# Designing a minibinder against a nitroreductase family protein

A tryptophan on a strand marks this site, along with nearby arginines and a loop rich in alanine and other nonpolar residues. The target is a nitroreductase family protein from unclassified Lentisphaerota, and the binder has 65 residues, forming two helices and a tail. All structures and binding effects here are predicted by computation, and none is measured.

Target sequence: MKALQALTERRTIRLFQQRPVADADLATVINAARVTSCASNLQPLRYIAIRTQPLVDQVLAETAWAALVAPKRTPVPGKTAPAAFIAVIAPADAKPITYADAGAAIQSMQTAAWTLGLGCCWIGSLKRENLQKLLNLTPEKQTLFLLAIGYPAEQPVSEDVAGDASIAYYLDDANRLHVPKIRLEDLVDWR

Starting binder: MLTEKQEDEMIKLLMKANSSLTDMIIIVRKHSGDEEIIKKLQKANEAVAKVYYMLYDDGDPGDFD

The two are predicted to dock like this:
């Protein structure tokens, strides 16, 4: 799959096949984060790969998904759960620039996963205190984000909308998620 | 402040409310397409979604699409 195709066609996936992801594929995905751009090459981020069934289910319980269509895009253990999570770990005193580093790393991981036939969901709504205990993190570390990963069990679509149109994602009558994206001409000022 | 048990109960109730609102929007889109009714239901759905995220550490960040 060409890089441009992956970048433009990738969609967030919230329902997953109950099919495991190989450790080699998880390593390939994390390696994309490892080599991506980061501020002054400081590389402050660390990653915990979570792929055992009991721990995946425990981590899932601490997450919130797609509230506008909940629970229809909230994974269910044993039915639609992701195969794994990648926890993005940062210093407890992370600076705003560290969040930009995390954004670059996570987008690289999501794109790499897509080229392997894997879907991801990037999650910021977390019970971080519970994750601190569950992942046995030392006090100088925190979980910034989780990335859920697995083989897709849905086919969401983006649709182009005018800049003043509704951007709320929604389900159609075939249970397909639609994600409005403001069209290019309404985002760009050519100089 | 809600207890952990009360938060879990609230989450279940918020999911039920959102499920009903989502189903109502689907019905209206499929059969009438009445944009005023859809707009009002969507606004209610957005309010429920905000309360749902308030029960998590980051409030209203959600997941990323």
């Amino acid at each position: 799959m060409k890089a441009l195709q992956a970048l433009t066609e990738r969609r967030t996936i919230r329902l997953f096949q109950q099919r495991p992801v190989a450790d080699a594929d998880l390593a390939t995905v994390i390696n994309a984060a490892r080599v991506t751009s980061c501020a002054s090459n400081l590389q402050p981020l660390r990653y915990i790969a979570i792929r055992t069934q009991p721990l995946v289910d425990q981590v899932l319980a601490e997450t919130a998904w797609a509230a506008l269509v909940a629970p229809k895009r909230t994974p269910v253990p044993g039915k639609t759960a992701p195969a794994a999570f990648i926890a993005v770990i940062a210093p407890a005193d992370a600076k705003p620039i560290t969040y930009a580093d995390a954004g670059a790393a996570i987008q690289s991981m999501q794109t790499a996963a897509w080229t392997l036939g894997l879907g991801c969901c990037w999650i910021g709504s977390l019970k971080r205190e519970n994750l601190q205990k569950l992942l046995n993190l030392t006090p100088e570390k925190q979980t910034l984000f989780l990335l859920a990963i697995g083989y897709p069990a849905e086919q969401p679509v983006s649709e182009d909308v005018a800049g003043d149109a509704s951007i709320a994602y929604y389900l159609d009558d075939a249970n397909r998620l639609h994600v409005p994206k403001i069209r290019l001409e309404d985002l760009v000022d050519w100089r | 402040m809600l207890t952990e048990k009360q938060e879990d109960e609230m989450i279940k109730l918020l999911m039920k409310a959102n499920s009903s609102l989502t189903d109502m929007i689907i019905i209206v889109r499929k059969h009438s397409g009445d944009e005023e009714i859809i707009k009002k239901l969507q606004k209610a759905n957005e309010a429920v979604a905000k309360v749902y995220y308030m029960l998590y550490d980051d409030g209203d960040p959600g997941d990323f699409d």

Each trial makes substitutions in the template, the best design so far, and is compared with it.

## N45A+Y52E+D57L

What follows from replacing Asn45, hydrogen-bonded to the backbone of target Leu68, Tyr52, lying on target Ala64 and Ala67, and Asp57, bonded to target Leu126 and Arg128?

Computed binding goes down sharply, and no reliable pose emerges. Losing two polar side chains and placing a charge against alanines could each contribute.

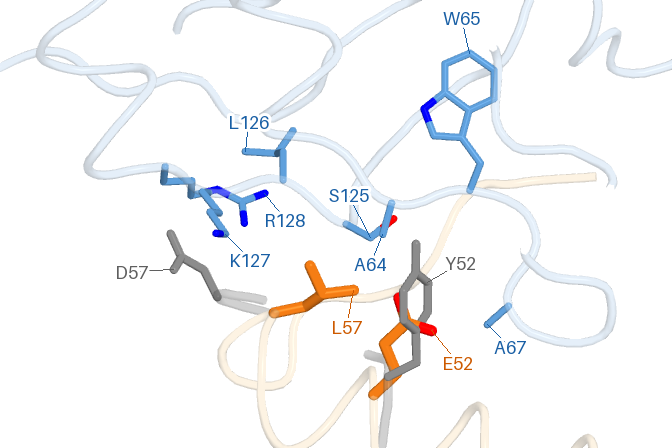
D57L and Y52E near target Ala64, Ala67 and Arg128, with old side chains gray, new ones orange and target residues blue. The close-ups each come from a single predicted structure, whose polar contacts are dashed; a bond that most other predictions lack is treated as absent in the text.

## M15V+S19V+Y56R

In helix 1, Met15 touches target Pro71 and Thr74, and Ser19 bonds to target Ala70. In the tail, Tyr56 contacts target residues 62–64 and 125–127. Can two valines and an arginine stand in?

The variant ranks far lower, with its placement uncertain. Arginine may be a poor substitute for a ring that spans two target segments.

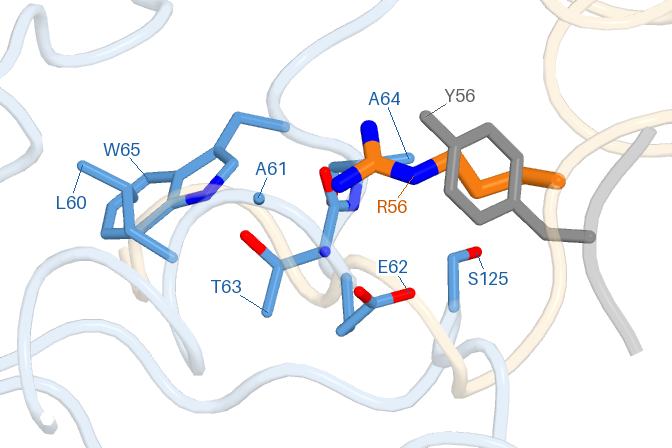
Y56R, laid onto the earlier design's pose, near target Glu62, Ala64 and Ser125.

## L55W+Y56Q+D63I

Leu55 grazes target Lys127, Tyr56 spans those two segments, and Asp63 forms a salt bridge with target Arg14. How does changing all three fare?

The predicted effect is negative, and the model cannot settle on a pose. Isoleucine cannot pair with arginine, one of several possible costs.

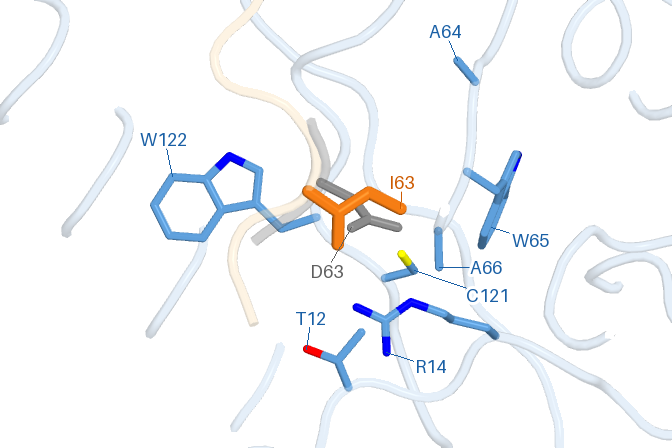
D63I near target Arg14, Trp65 and Cys121.

## S19M+R29D+G62Q

What if Ser19, bonded to target Ala70, Arg29, resting on target Tyr170, and Gly62, backbone-bonded to target Gly124 and Ser125, are all replaced?

Binding is much less likely, by the model, which offers no dependable structure. One possibility is that the tail needs glycine's compactness here.

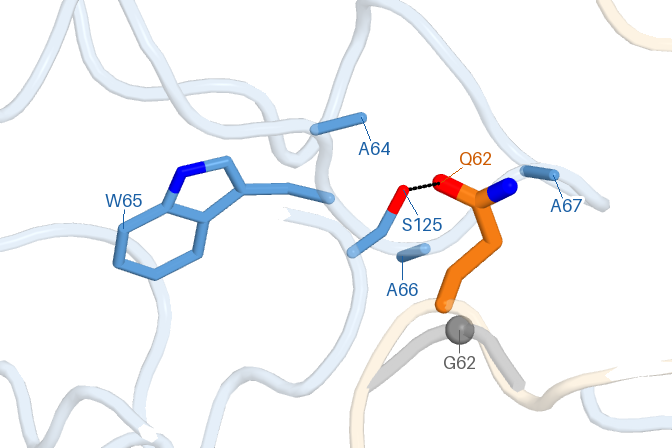
G62Q near target Trp65, Ala66 and Ser125.

## D23E+Q42E+A49G

Asp23 pairs with target Lys72, while Gln42 and Ala49 in helix 2 touch target Ala168 and Ala67, respectively. What do two glutamates and a glycine do?

This design ranks lower. Glu23 keeps the salt bridge and Glu42 hydrogen-bonds to target Ser166, but Gly49 scarcely reaches the target and binder Asp58 loses its pairing with target Arg128. Glycine may also loosen the helix.

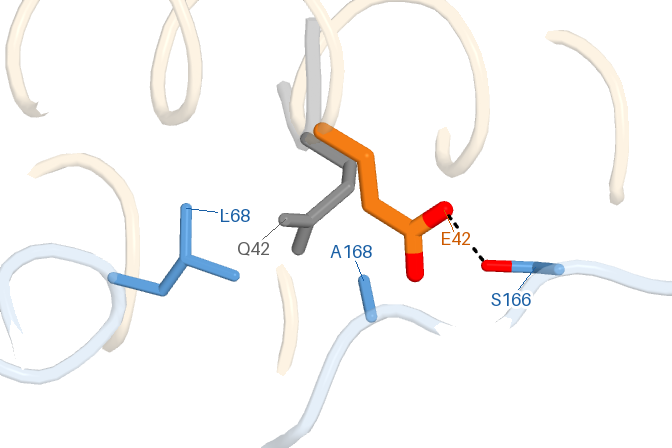
Q42E near target Ser166 and Ala168.

## L14I+Q42R+D57N

Leu14 has no lasting target contact, Gln42 touches target Ala168, and Asp57 lies along target residues 126–128. How do their replacements compare?

They are predicted to improve binding, and all three enter the template. Arg42 hydrogen-bonds to target Ser166, and Asn57 to target Gly124, Leu126 and Arg128, while Ile14 stays out of contact. Asparagine's amide can donate a bond to backbone oxygen, which may help offset bonds lost at binder Ser19, Asp58 and Gly62.

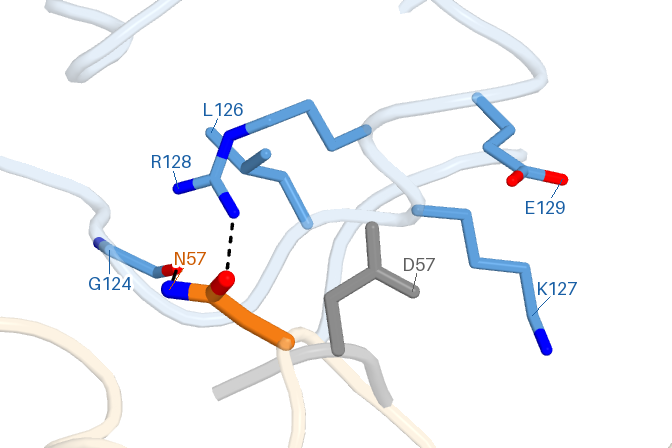
D57N near target Gly124, Leu126 and Arg128.

## S19N+N57R+D63H

Ser19 now only brushes target residues 70–72, Asn57 holds its three partners, and Asp63 pairs with target Arg14. What happens when all three change?

The ranking falls steeply. Asn19 gains bonds to target Ala70 and Lys72, but Arg57 has no steady contact, and His63 meets Arg14 with a hydrogen bond in place of the salt bridge. The tail's losses probably outweigh the helix's gains.

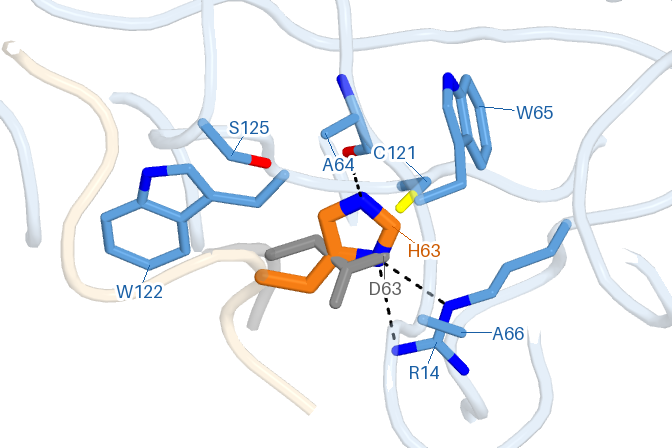
D63H near target Arg14, Trp65 and Cys121.

## K30T+A49V+D65Y

Can the binder exchange Lys30, paired with target Asp173, Ala49, against target Ala67 and Leu68, and terminal Asp65, paired with target Arg11 and Arg14?

The predicted effect is strongly negative, with no trustworthy pose. The new side chains cannot make those salt bridges, and valine might crowd the target loop.

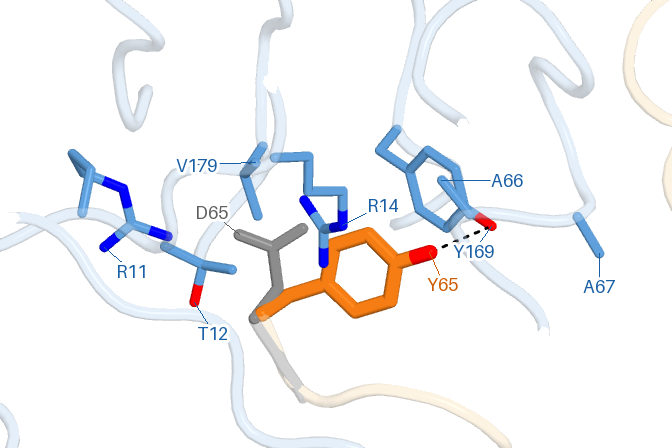
D65Y near target Arg11, Arg14 and Val179.

## N18L

Asn18 in helix 1 hydrogen-bonds to the backbone of target Ala67, Leu68 and Ala70. What does leucine do there?

Computed binding goes up, and Leu18 is carried forward. It rests against Ala67 and Ala70, while binder Thr22 moves its hydrogen bond from Leu68 to Ala70 and gains contact with target Val69. Binder Ile26 loses contacts. Nonpolar packing seems to suit this spot better than bonds that must compete with water.

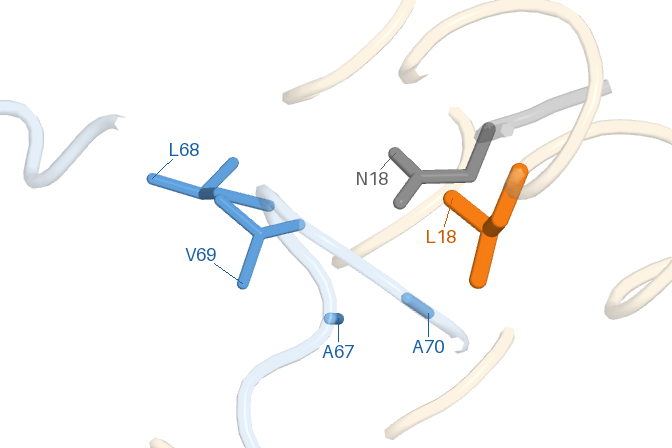
N18L beside target Ala67, Leu68 and Ala70.

## A47K+L55F+P61V

Ala47 and Pro61 make no steady target contact, and Leu55 only grazes target Lys127. Does replacing them matter?

The variant is more likely to bind, by the model, and becomes the template. Val61 touches target Gly124 and forms a backbone bond with target Ser125, although binder Glu7 loses its salt bridge to Lys127. Lys47 and Phe55 add no contacts. Valine has the backbone NH that proline lacks, a plausible but unisolated explanation.

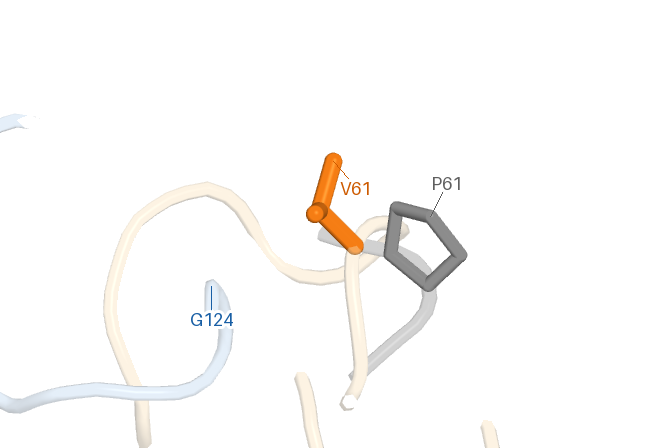
P61V beside target Gly124.

## R29W+E46Y+V61Y

Arg29 lies on target Tyr170, Glu46 skims target Leu68 and Ala168, and Val61 meets target Gly124 and Ser125. How do three aromatic residues fare?

They are predicted to impair binding. Tyr46 settles on Leu68, but Trp29 holds no contact and Tyr61 loses the backbone bond. The rings may be too bulky at 29 and 61.

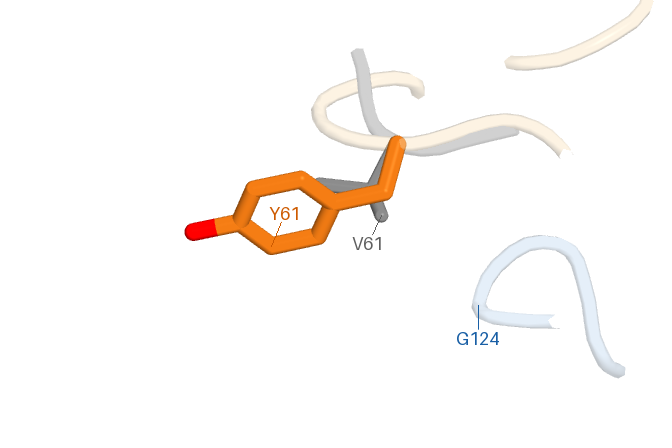
V61Y beside target Gly124.

## Y52M

Tyr52 in helix 2 covers target Ala64 and Ala67. Can methionine do the same?

Computed binding goes down. Met52 reaches only Ala67, suggesting that a broad ring covers this patch better than a flexible chain.

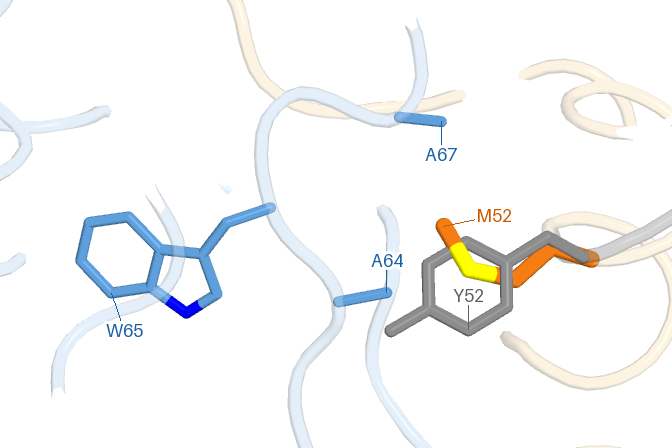
Y52M near target Ala64, Trp65 and Ala67.

## D23F+Y53G+F64R

Asp23 now hardly meets target Lys72, Tyr53 contacts target Ala64, Ala67 and Ser125, and Phe64 lies against target Trp122 and Phe145. What comes of redistributing the rings?

The design ranks far lower. Phe23 leans on Lys72, but Gly53 loses contact, and Arg64, though still touching Trp122, gives up Phe145 and the backbone bond to Trp122. One new ring apparently cannot repay the two removed.

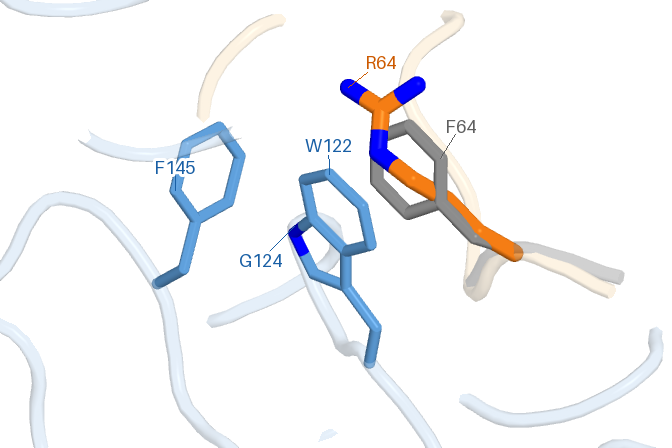
F64R near target Trp122 and Phe145.

## T22W

Thr22 touches target Val69 and Lys72 and hydrogen-bonds to the backbone of target Ala70. What does tryptophan change?

The predicted effect is negative. Trp22 reaches target Val69, Tyr170 and Leu171 but drops the Ala70 bond, and binder Arg29 and Lys30 lose their packing. Its bulk may displace helix 1.

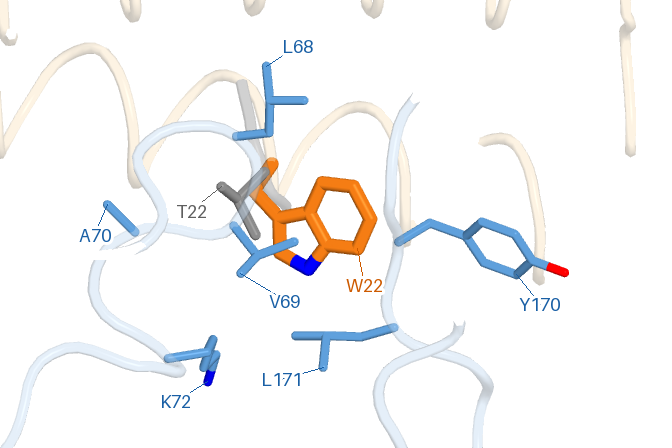
T22W near target Val69, Tyr170 and Leu171.

## M15Q+D58E+D63R

Met15 rests on target Ala70 and Pro71, Asp58 has no steady partner, and Asp63 pairs with target Arg14. What is the effect of changing them together?

Computed binding drops heavily. Gln15 loses contact, Glu58 merely brushes target Gly124, and Arg63 only skims target Trp122. Repulsion from Arg14 is a likely contributor.

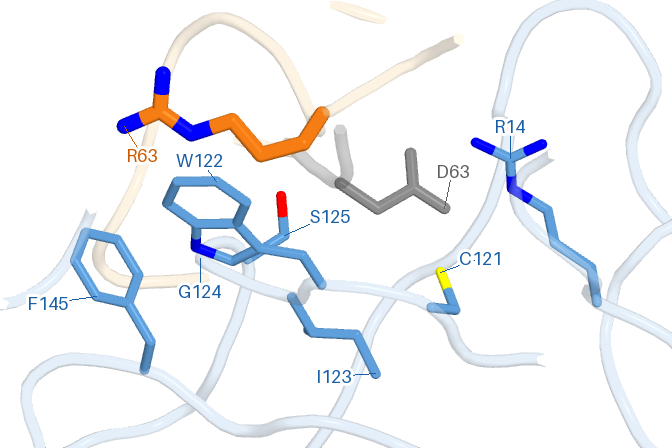
D63R near target Arg14, Cys121 and Trp122.

## Y56N

Tyr56 contacts target residues 62–64 and 125–127. What happens when it alone becomes asparagine?

The variant is far less likely to bind, by the model. Asn56 makes only glancing contacts, binder Asn57 loses two bonds, and Val61 leaves target Gly124. The ring seems both to fill this space and to position the tail.

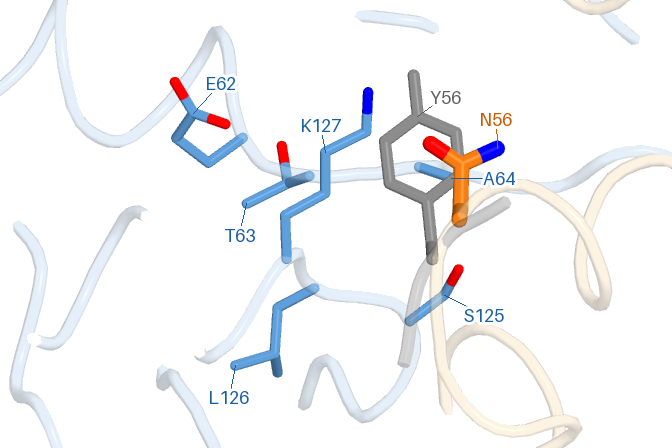
Y56N near target Glu62, Ala64 and Lys127.

## K30R

Lys30 in helix 1 lies against target Asp173. Does arginine make a difference?

Computed binding is about the same, so the template keeps lysine. Arg30 forms a salt bridge with Asp173, but lysine did so in an earlier template, suggesting that either positive side chain serves.

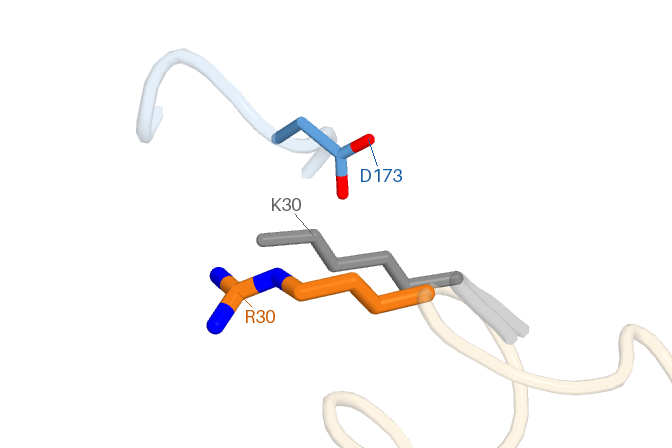
K30R beside target Asp173.

## R42M+E46G+F64D

Arg42 bonds to target Ser166, Glu46 skims target Leu68 and Ala168, and Phe64 meets target Trp122 and Phe145. How do these replacements fare?

They are predicted to impair binding greatly. Met42 and Gly46 make little contact. Asp64 bonds to target Thr12 and Arg14 but leaves Phe145, and binder Asp65 trades target Arg14 for Arg10. A small acid probably suits this aromatic patch poorly.

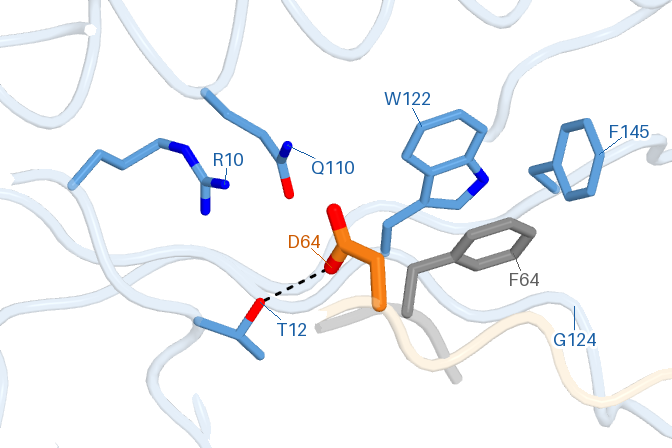
F64D near target Thr12, Trp122 and Phe145.

## What the target wants from a binder

The best design carries L14I+N18L+Q42R+A47K+L55F+D57N+P61V. It ranks far higher than the start, and its interface is predicted with confidence.

Final binder: MLTEKQEDEMIKLIMKALSSLTDMIIIVRKHSGDEEIIKKLRKANEKVAKVYYMFYNDGDVGDFD

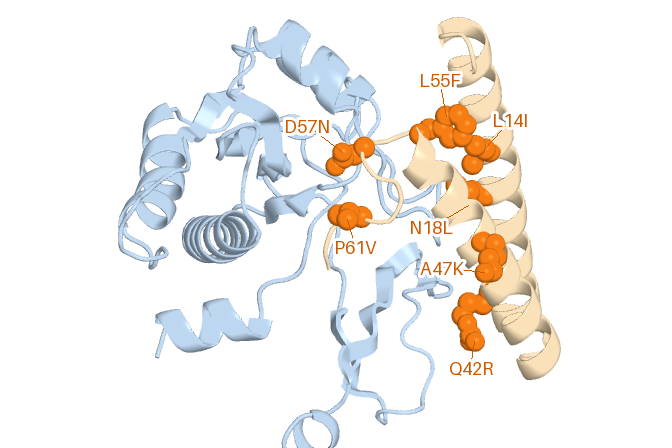
The final complex, with the target pale blue, the binder pale orange and side chains that differ from the start as orange spheres.

Single substitutions give the clearest guidance. The predictions favor tyrosine at binder positions 56 and 52, over the target's Ala64 region, nonpolar leucine at 18 against target Ala70, and small, hydrogen-bonding threonine at 22. Lysine and arginine do equally well at 30.

Grouped substitutions give less certain support for the rest. In the tail, the predictions favor Asn57, Val61 and Gly62 bonding along target residues 124–128, Phe64 against target Trp122 and Phe145, and acidic Asp63 and Asp65 facing target Arg14 and Arg11. On the helices, the favored design has Met15, Arg29, Arg42, Asn45 and Tyr53 in contact with target loops.

The predictions argue against shrinking the interface rings, removing or reversing the charges at 63 and 65, and adding bulk at 22, 61 or 62.